# Editing an antibody Fv against a Pedobacter YdhG-like protein

The target was a YdhG-like domain-containing protein from Pedobacter. Its site combined a helical face, where alanines lay among polar and charged residues, with neighboring strands and loops.

Target sequence: MKTDFVEIFQTIRAAMQAYEAMGFNDRVNSETAYELWSEKEVVIDGKKRLGWFFASVVIMKNYVGFYFMPIYLEPEMKTAFDPKLLKHLKGKSCFHIKKLDFELLSMIESAMGEGFKLYKEKGWVD

Starting antibody Fv: VH: QVQLVQSGAEVKKPGASVKVSCKAFGYTFTARKFHWVRQAPGQGLEWVGWIGVRLTITNYAQKFQGRVTMTRDTSISTAYMELSRLRSDDTAVYYCARSENHSPQPRIWGQGTMVTVSS VL: DIQMTQSPSSVSASVGDRVTIACRASESNRNNFNWYQQRPGKAPQLLIYARNQLQSGVPSRFSGSGSGTDFTLTINSLQPEDFATYYCQQKYMGTITFGGGTKLEIK

Predicted starting complex, target first:
Amino acid sequence: MKTDFVEIFQTIRAAMQAYEAMGFNDRVNSETAYELWSEKEVVIDGKKRLGWFFASVVIMKNYVGFYFMPIYLEPEMKTAFDPKLLKHLKGKSCFHIKKLDFELLSMIESAMGEGFKLYKEKGWVD
Amino acid sequence: QVQLVQSGAEVKKPGASVKVSCKAFGYTFTARKFHWVRQAPGQGLEWVGWIGVRLTITNYAQKFQGRVTMTRDTSISTAYMELSRLRSDDTAVYYCARSENHSPQPRIWGQGTMVTVSS
Amino acid sequence: DIQMTQSPSSVSASVGDRVTIACRASESNRNNFNWYQQRPGKAPQLLIYARNQLQSGVPSRFSGSGSGTDFTLTINSLQPEDFATYYCQQKYMGTITFGGGTKLEIK
Repeated sequence: MKTDFVEIFQTIRAAMQAYEAMGFNDRVNSETAYELWSEKEVVIDGKKRLGWFFASVVIMKNYVGFYFMPIYLEPEMKTAFDPKLLKHLKGKSCFHIKKLDFELLSMIESAMGEGFKLYKEKGWVD
Repeated sequence: QVQLVQSGAEVKKPGASVKVSCKAFGYTFTARKFHWVRQAPGQGLEWVGWIGVRLTITNYAQKFQGRVTMTRDTSISTAYMELSRLRSDDTAVYYCARSENHSPQPRIWGQGTMVTVSS
Repeated sequence: DIQMTQSPSSVSASVGDRVTIACRASESNRNNFNWYQQRPGKAPQLLIYARNQLQSGVPSRFSGSGSGTDFTLTINSLQPEDFATYYCQQKYMGTITFGGGTKLEIK
């Protein structure tokens, strides 16, 4: 069980870094924030974009935020997520993490896998 | 405080393989990736690839794809790079390096391992 | 893969001079753009990370900057210990690329 926010951040970041080999770029990578973006040109609502946000982890004052764009873009993805993970969801796309065990980390890793599948299916990552 | 110590120099013939080890010492062992970088005599730095921490996920420079294998034994804090089908232009010093927790790029470097490939 | 063009390949300068080394990247990830110093016979050492952040223990005479795909390392008031080869380096989509290096010779 990890309760130190720096340890929680570093642990989640380590899990996310695998996706750098799967078509994502770490546009932000600092002591307190890490962001993964696809660098593919995508068309969203008829508008071209040079890159598309996937996920981030950020140390906040009272929690570590895991921001997960796939669940915002496709809310029905929630049906594939464990309720224990979903109870951390605040708003549409941010999970607030104050304690991290192996079970919750596995659920975050599984969520990233589902999000990656969506991005591949939509053509948002190569 | 944190140290990377590499295996000793190797002399190999063309067509052989070499496996270089990199052992991490120090209590701040939370490395996320181990990088391998080589430098031929009188030449610049060339990134070979990296190996991840939690999963054995690797990313190799295209030039080495199919000839390099990177592994890691977390129980002894050791990373390995194996390069096969060696040729004379693989003669280089091979460095391992890892990032710090606060900085994602290679920061802590081993002393280097000279690999000489000659007939 | 990212192309990194570093210039000049070598430079001779005197103690006290200001030296500027340039690096151009074919693609930019400026928050993962770094500079390394390598002294003869030694492993490289990180000088600048995230384009313009000094690594701990690096003298303030070193500075980095970047705009678009163009990046520079500047050494103000060159010292004898600055004799080394300098490399730019970028991480882009998990791939590391080094520039060709600049050998700094002190007269």

All structures and changes in binding described here came from computation, and none was measured. Binder residues are marked heavy or light, and numbering runs sequentially along each chain.

1. Asparagine in place of both heavy Arg54 and light Tyr92 was predicted to be a large loss for binding. In the starting design, the arginine formed a salt bridge with target Glu109, and the tyrosine lay against target Asn25. The candidate could not be placed reliably on the target, so its contacts offered no explanation, and neither edit could be blamed alone.

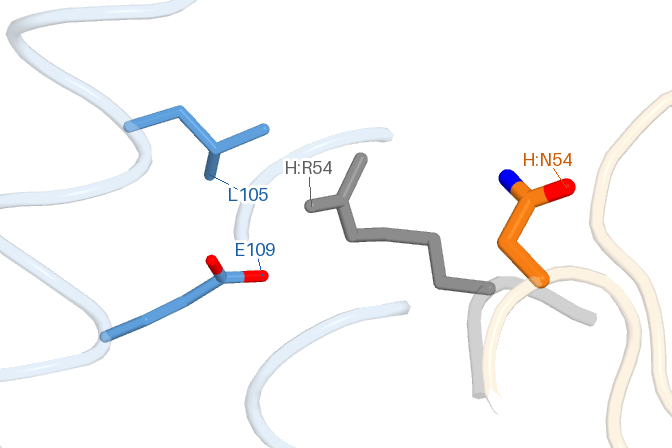
Asparagine (new, orange) in place of heavy Arg54 (old, gray), laid onto the earlier design's pose, with target Leu105 and Glu109 in blue. Only one of the repeated predictions is pictured each time, with dashes for its possible hydrogen bonds; a bond that most other predictions lack is treated as absent in the text.

2. With leucine in place of heavy Ile57, glutamine in place of heavy Asn101, serine in place of light Asn31 and asparagine in place of light Gly94, predicted affinity fell. The first three positions kept their respective partners, target Ala18, Gln10 and Arg13, and Arg27. The glutamine added a hydrogen bond to target Gln10, and light Asn94 settled against target Glu20 and Ala21, while heavy Lys33 lost its packing against target Gln17. Added contacts thus did not guarantee improvement, and the starting design was retained.

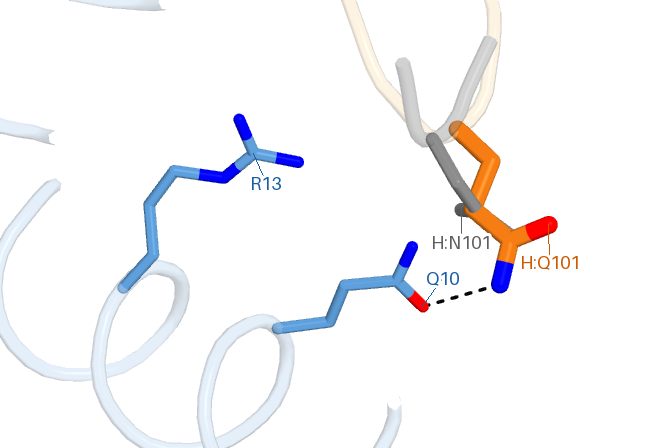
Glutamine in place of heavy Asn101, with target Gln10 and Arg13.

3. The candidate with threonine in place of light Asn31 and proline in place of light Met93 had an estimated affinity far below that of the best design so far. The asparagine had hydrogen-bonded to the backbone of target Arg27. The methionine had touched target Gly23, Asn25 and Glu39, and its backbone had bonded to that Asn25. No dependable pose emerged after the edits. Proline lacks an amide hydrogen and restricts loop shape, making it a plausible but unproven cause.

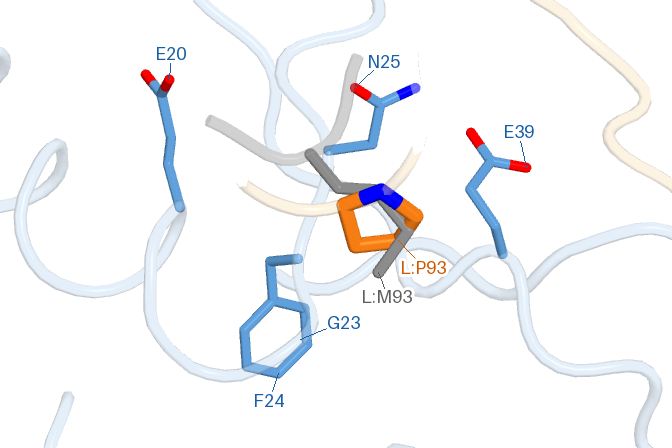
Proline in place of light Met93, with target Gly23, Phe24, Asn25 and Glu39.

4. Given threonine in place of heavy Ile57 and glycine in place of heavy Ser103, the candidate was expected to outperform the best design so far. Threonine preserved the contact with target Ala18, and glycine grazed target Asn29, where serine had found no stable partner. Heavy Asn101 and His102 gained hydrogen bonds to target Gln10 and Glu31, respectively, although the former lost its backbone bond to target Arg13. Glycine may have let the CDR-H3 loop settle differently, but its effect was not isolated. Both edits were carried forward.

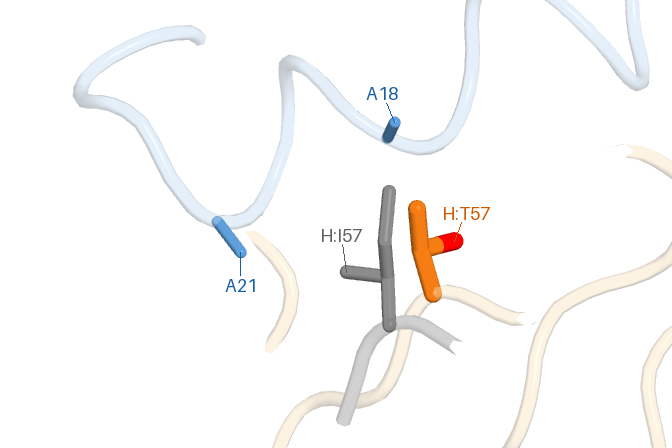
Threonine in place of heavy Ile57, with target Ala18 and Ala21.

5. The computed affinity conferred by tryptophan in place of heavy Asn59 trailed that of the best design so far. Asparagine had only brushed target Ala21, whereas the indole pressed against both target Glu20 and Ala21. Meanwhile, heavy Lys33 stopped packing against target Gln17, suggesting that the bulky ring disturbed the neighboring fit along the helix. Asparagine stayed.

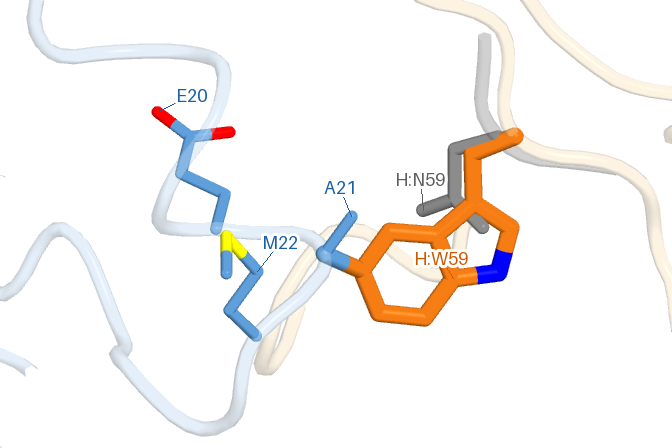
Tryptophan in place of heavy Asn59, with target Glu20, Ala21 and Met22.

6. Arginine in place of heavy Lys33 was a predicted gain for binding. Both side chains lay against target Gln17 and formed a salt bridge with target Glu20, so the contacts alone did not explain the difference. Arginine's broad, flat guanidinium group may have met these partners with better geometry. The edit was kept.

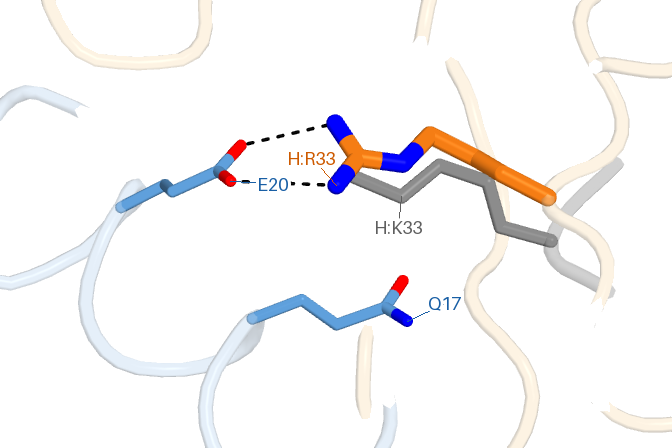
Arginine in place of heavy Lys33, with target Gln17 and Glu20.

7. With glycine in place of heavy Val53, modelled affinity rose. Valine had rested on target Ala14, while glycine made only a glancing contact with target Gln17. Removing a branched side chain might have relieved crowding against the helix or allowed CDR-H2 a more comfortable backbone shape. Glycine was carried forward.

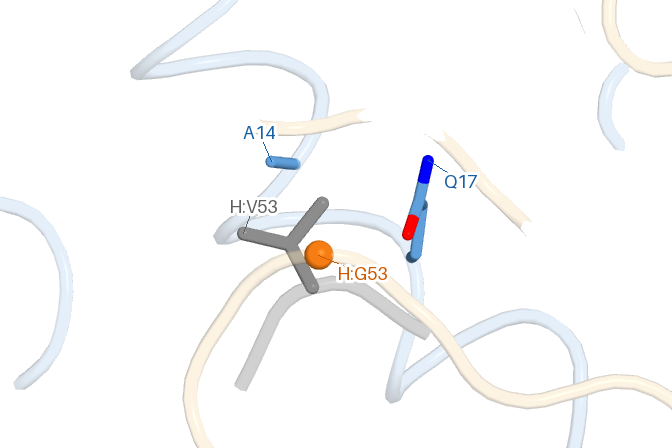
Glycine in place of heavy Val53, with target Ala14 and Gln17.

8. The candidate with alanine in place of heavy Gly103 was estimated to have lower affinity than the best design so far. The faint contact with target Asn29 disappeared, and distant contacts shifted, with heavy Arg54 leaving target Ala14 and Ala15. Neither alanine nor the original serine engaged the target steadily, suggesting that this position favored glycine's small size or backbone freedom. Glycine remained.

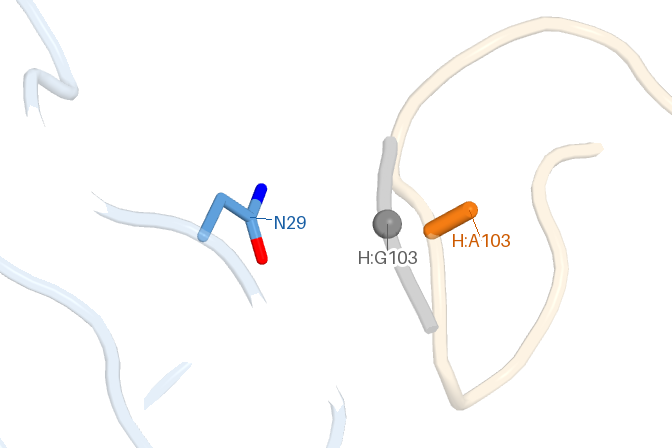
Alanine in place of heavy Gly103, with target Asn29.

9. Given leucine in place of light Met93, the candidate was expected to roughly match the best design so far as a binder. Leucine kept the contacts with target Gly23 and Asn25, including the bond from its own backbone, and exchanged target Glu39 for Phe24. This suggested that the backbone mattered more here than the exact side chain. New hydrogen bonds elsewhere in the light chain brought no clear advantage, and the edit was not adopted.

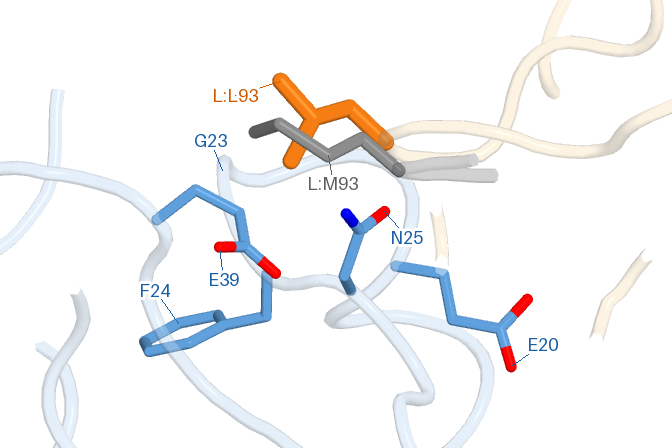
Leucine in place of light Met93, with target Gly23, Phe24, Asn25 and Glu39.

10. The predicted affinity conferred by glutamine in place of heavy Arg32 and serine in place of heavy Arg33 about equaled that of the best design so far. Heavy Arg32 had hydrogen-bonded to target Gln10 but sat near the like charge of target Arg13; glutamine merely skimmed target Gln10. Serine gave up both the contact with target Gln17 and the salt bridge to target Glu20. Relief of repulsion may have offset these losses. Both arginines were retained.

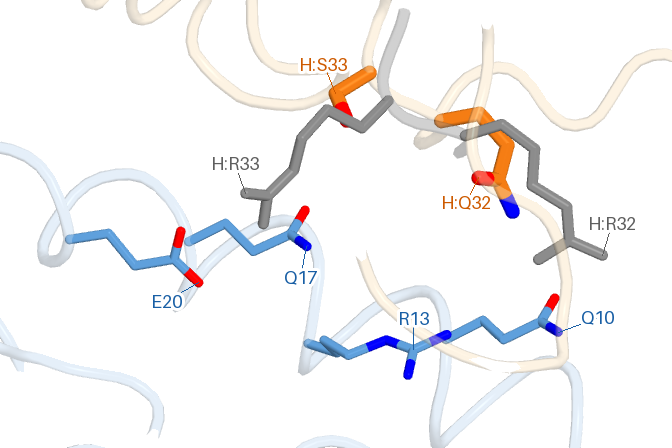
Glutamine and serine in place of heavy Arg32 and Arg33, with target Gln10, Arg13, Gln17 and Glu20.

11. Leucine in place of heavy Ala31, together with glutamate in place of heavy Ser99, amounted to a computed gain for binding. Alanine had scarcely reached target Gln10 and Ala14, whereas leucine packed against target Thr11 and Ala14. Glutamate just reached target Gln17, where serine had made no lasting contact. Better nonpolar coverage of the helix was one possible reason, though the edits were not separated. Both were kept, even though light Asn31 lost its bond to target Arg27 and light Arg30 came near that residue's positive charge.

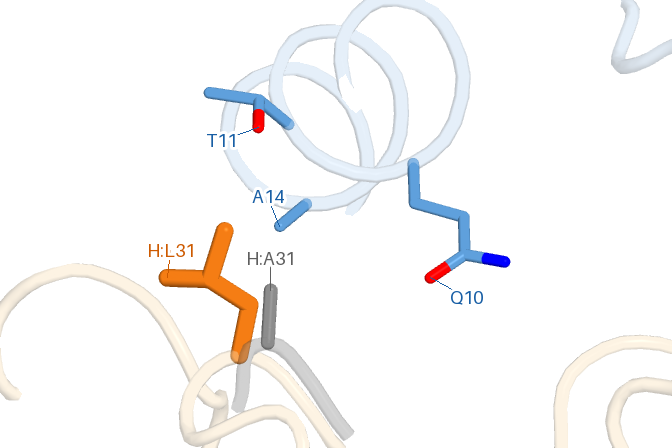
Leucine in place of heavy Ala31, with target Gln10, Thr11 and Ala14.

12. With serine in place of heavy Trp50 and asparagine in place of heavy His102, predicted affinity stayed about where it was. Serine lost the tryptophan's marginal contacts with target Gln17, Glu20 and Ala21, while asparagine lay against target Glu31 as histidine had. Other contacts came and went. Neither ring appeared essential, but the best design so far was left unchanged.

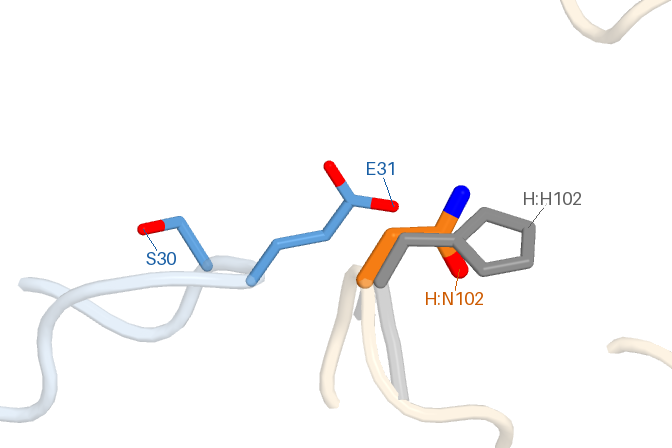
Asparagine in place of heavy His102, with target Ser30 and Glu31.

13. For glutamate in place of heavy Arg54 and lysine in place of light Gly94, estimated affinity was far lower than that of the best design so far. Arginine had touched target Ala14, Ala15 and Leu105 and paired with target Glu109; glutamate held none of these contacts. Light Lys94 gained a backbone bond with target Glu20 and contact with target Ala21, which heavy Asn59 lost. Repulsion from target Glu109, crowding by the lysine, or both could have been responsible. Both edits were discarded.

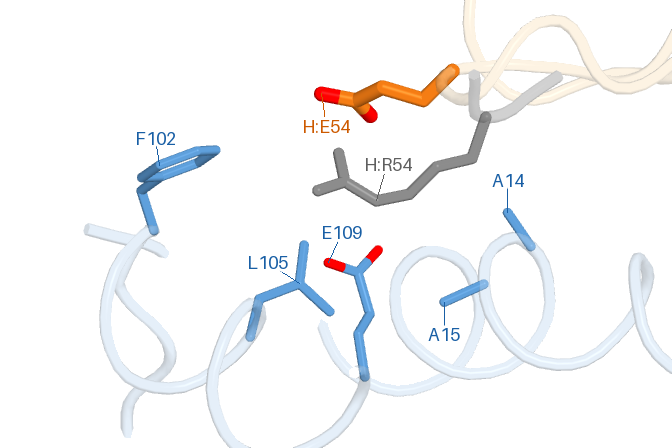
Glutamate in place of heavy Arg54, with target Ala14, Ala15, Leu105 and Glu109.

14. Given histidine in place of heavy Arg54, valine in place of heavy His102, leucine in place of heavy Pro104 and lysine in place of light Met93, the candidate was expected to bind better than the best design so far. Proline had contacted target Asn29, and leucine reached target Arg13 and Tyr34 as well. Heavy Gly103 gained backbone hydrogen bonds with target Asn29, and heavy Glu99 bonded to target Gln17. Valine stayed against target Glu31, and lysine preserved the backbone bond to target Asn25. Heavy His54 had no stable partner, so the salt bridge to target Glu109 was dispensable in this setting. A closer CDR-H3 fit plausibly contributed, although no single edit could be credited. All four were kept.

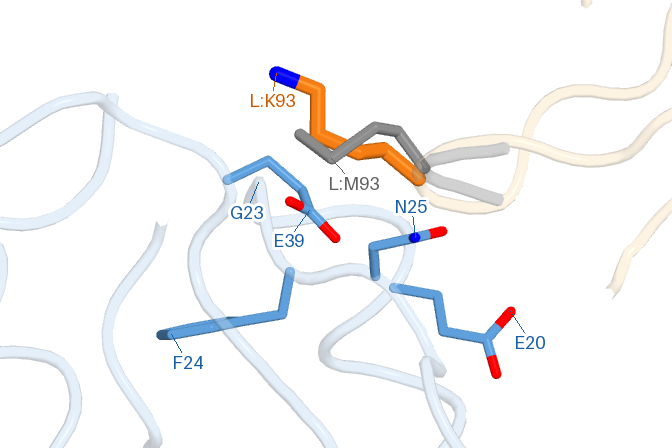
Lysine in place of light Met93, with target Gly23, Phe24, Asn25 and Glu39.

15. The modelled affinity conferred by leucine in place of heavy Tyr27, threonine in place of heavy Arg33, and aspartate in place of both heavy Val102 and light Arg30 trailed that of the best design so far. Heavy position 27 had no steady contact before or after. Threonine hydrogen-bonded to target Gln17 but forfeited the salt bridge to target Glu20, and heavy Asp102 put a negative charge beside target Glu31. Light Asp30 shed both the repulsion from target Arg27 and the packing against it. The heavy-chain charge changes may have outweighed any relief, and none of the edits was adopted.

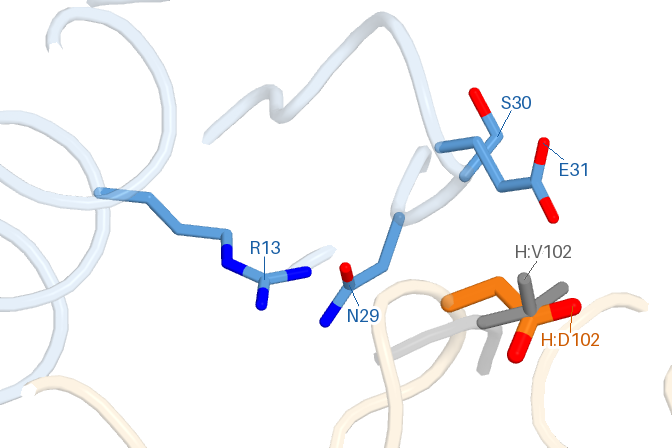
Aspartate in place of heavy Val102, with target Arg13, Asn29, Ser30 and Glu31.

Candidate 14 was the best overall, with a confidently modelled interface and predicted binding far better than at the start. It carried heavy Leu31, Arg33, Gly53, His54, Thr57, Glu99, Val102, Gly103 and Leu104, together with light Lys93.

Final design: VH: QVQLVQSGAEVKKPGASVKVSCKAFGYTFTLRRFHWVRQAPGQGLEWVGWIGGHLTTTNYAQKFQGRVTMTRDTSISTAYMELSRLRSDDTAVYYCAREENVGLQPRIWGQGTMVTVSS VL: DIQMTQSPSSVSASVGDRVTIACRASESNRNNFNWYQQRPGKAPQLLIYARNQLQSGVPSRFSGSGSGTDFTLTINSLQPEDFATYYCQQKYKGTITFGGGTKLEIK

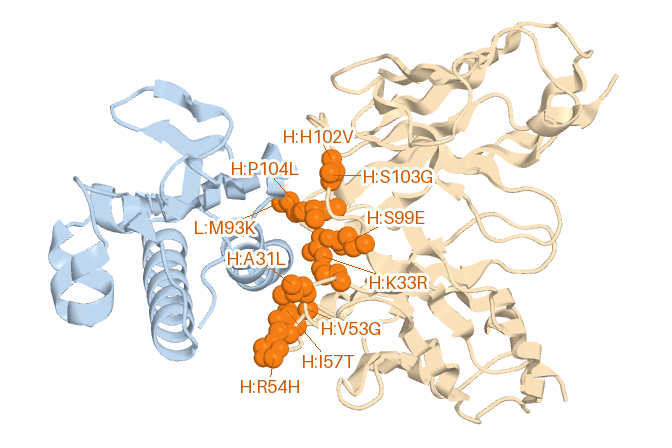
The final complex, with the target pale blue, the binder pale orange and side chains that differ from the start as orange spheres.

The predictions favored positive side chains at heavy 33, preferably arginine, and light 91, facing target Glu20, with light Lys91 also reaching target Asp26. Along the helix, they favored glycine at heavy 53 and, as a pair, leucine at heavy 31 and glutamate at heavy 99, while heavy Asn101 supplied hydrogen bonds to target Gln10 and Arg13. Near target Asn29, the best arrangement combined glycine at heavy 103 with nonpolar leucine at heavy 104. Light Asn32, light Tyr92 and the backbone of light 93 held the strand around target Asn25 and Asp26, with methionine, leucine and lysine all accommodated at that last position.

The predictions disfavored tryptophan at heavy 59 and alanine at heavy 103. On the less certain evidence of combined edits, they also argued against proline at light 93, larger residues replacing light Gly94, and acidic side chains facing target Glu31 or Glu109.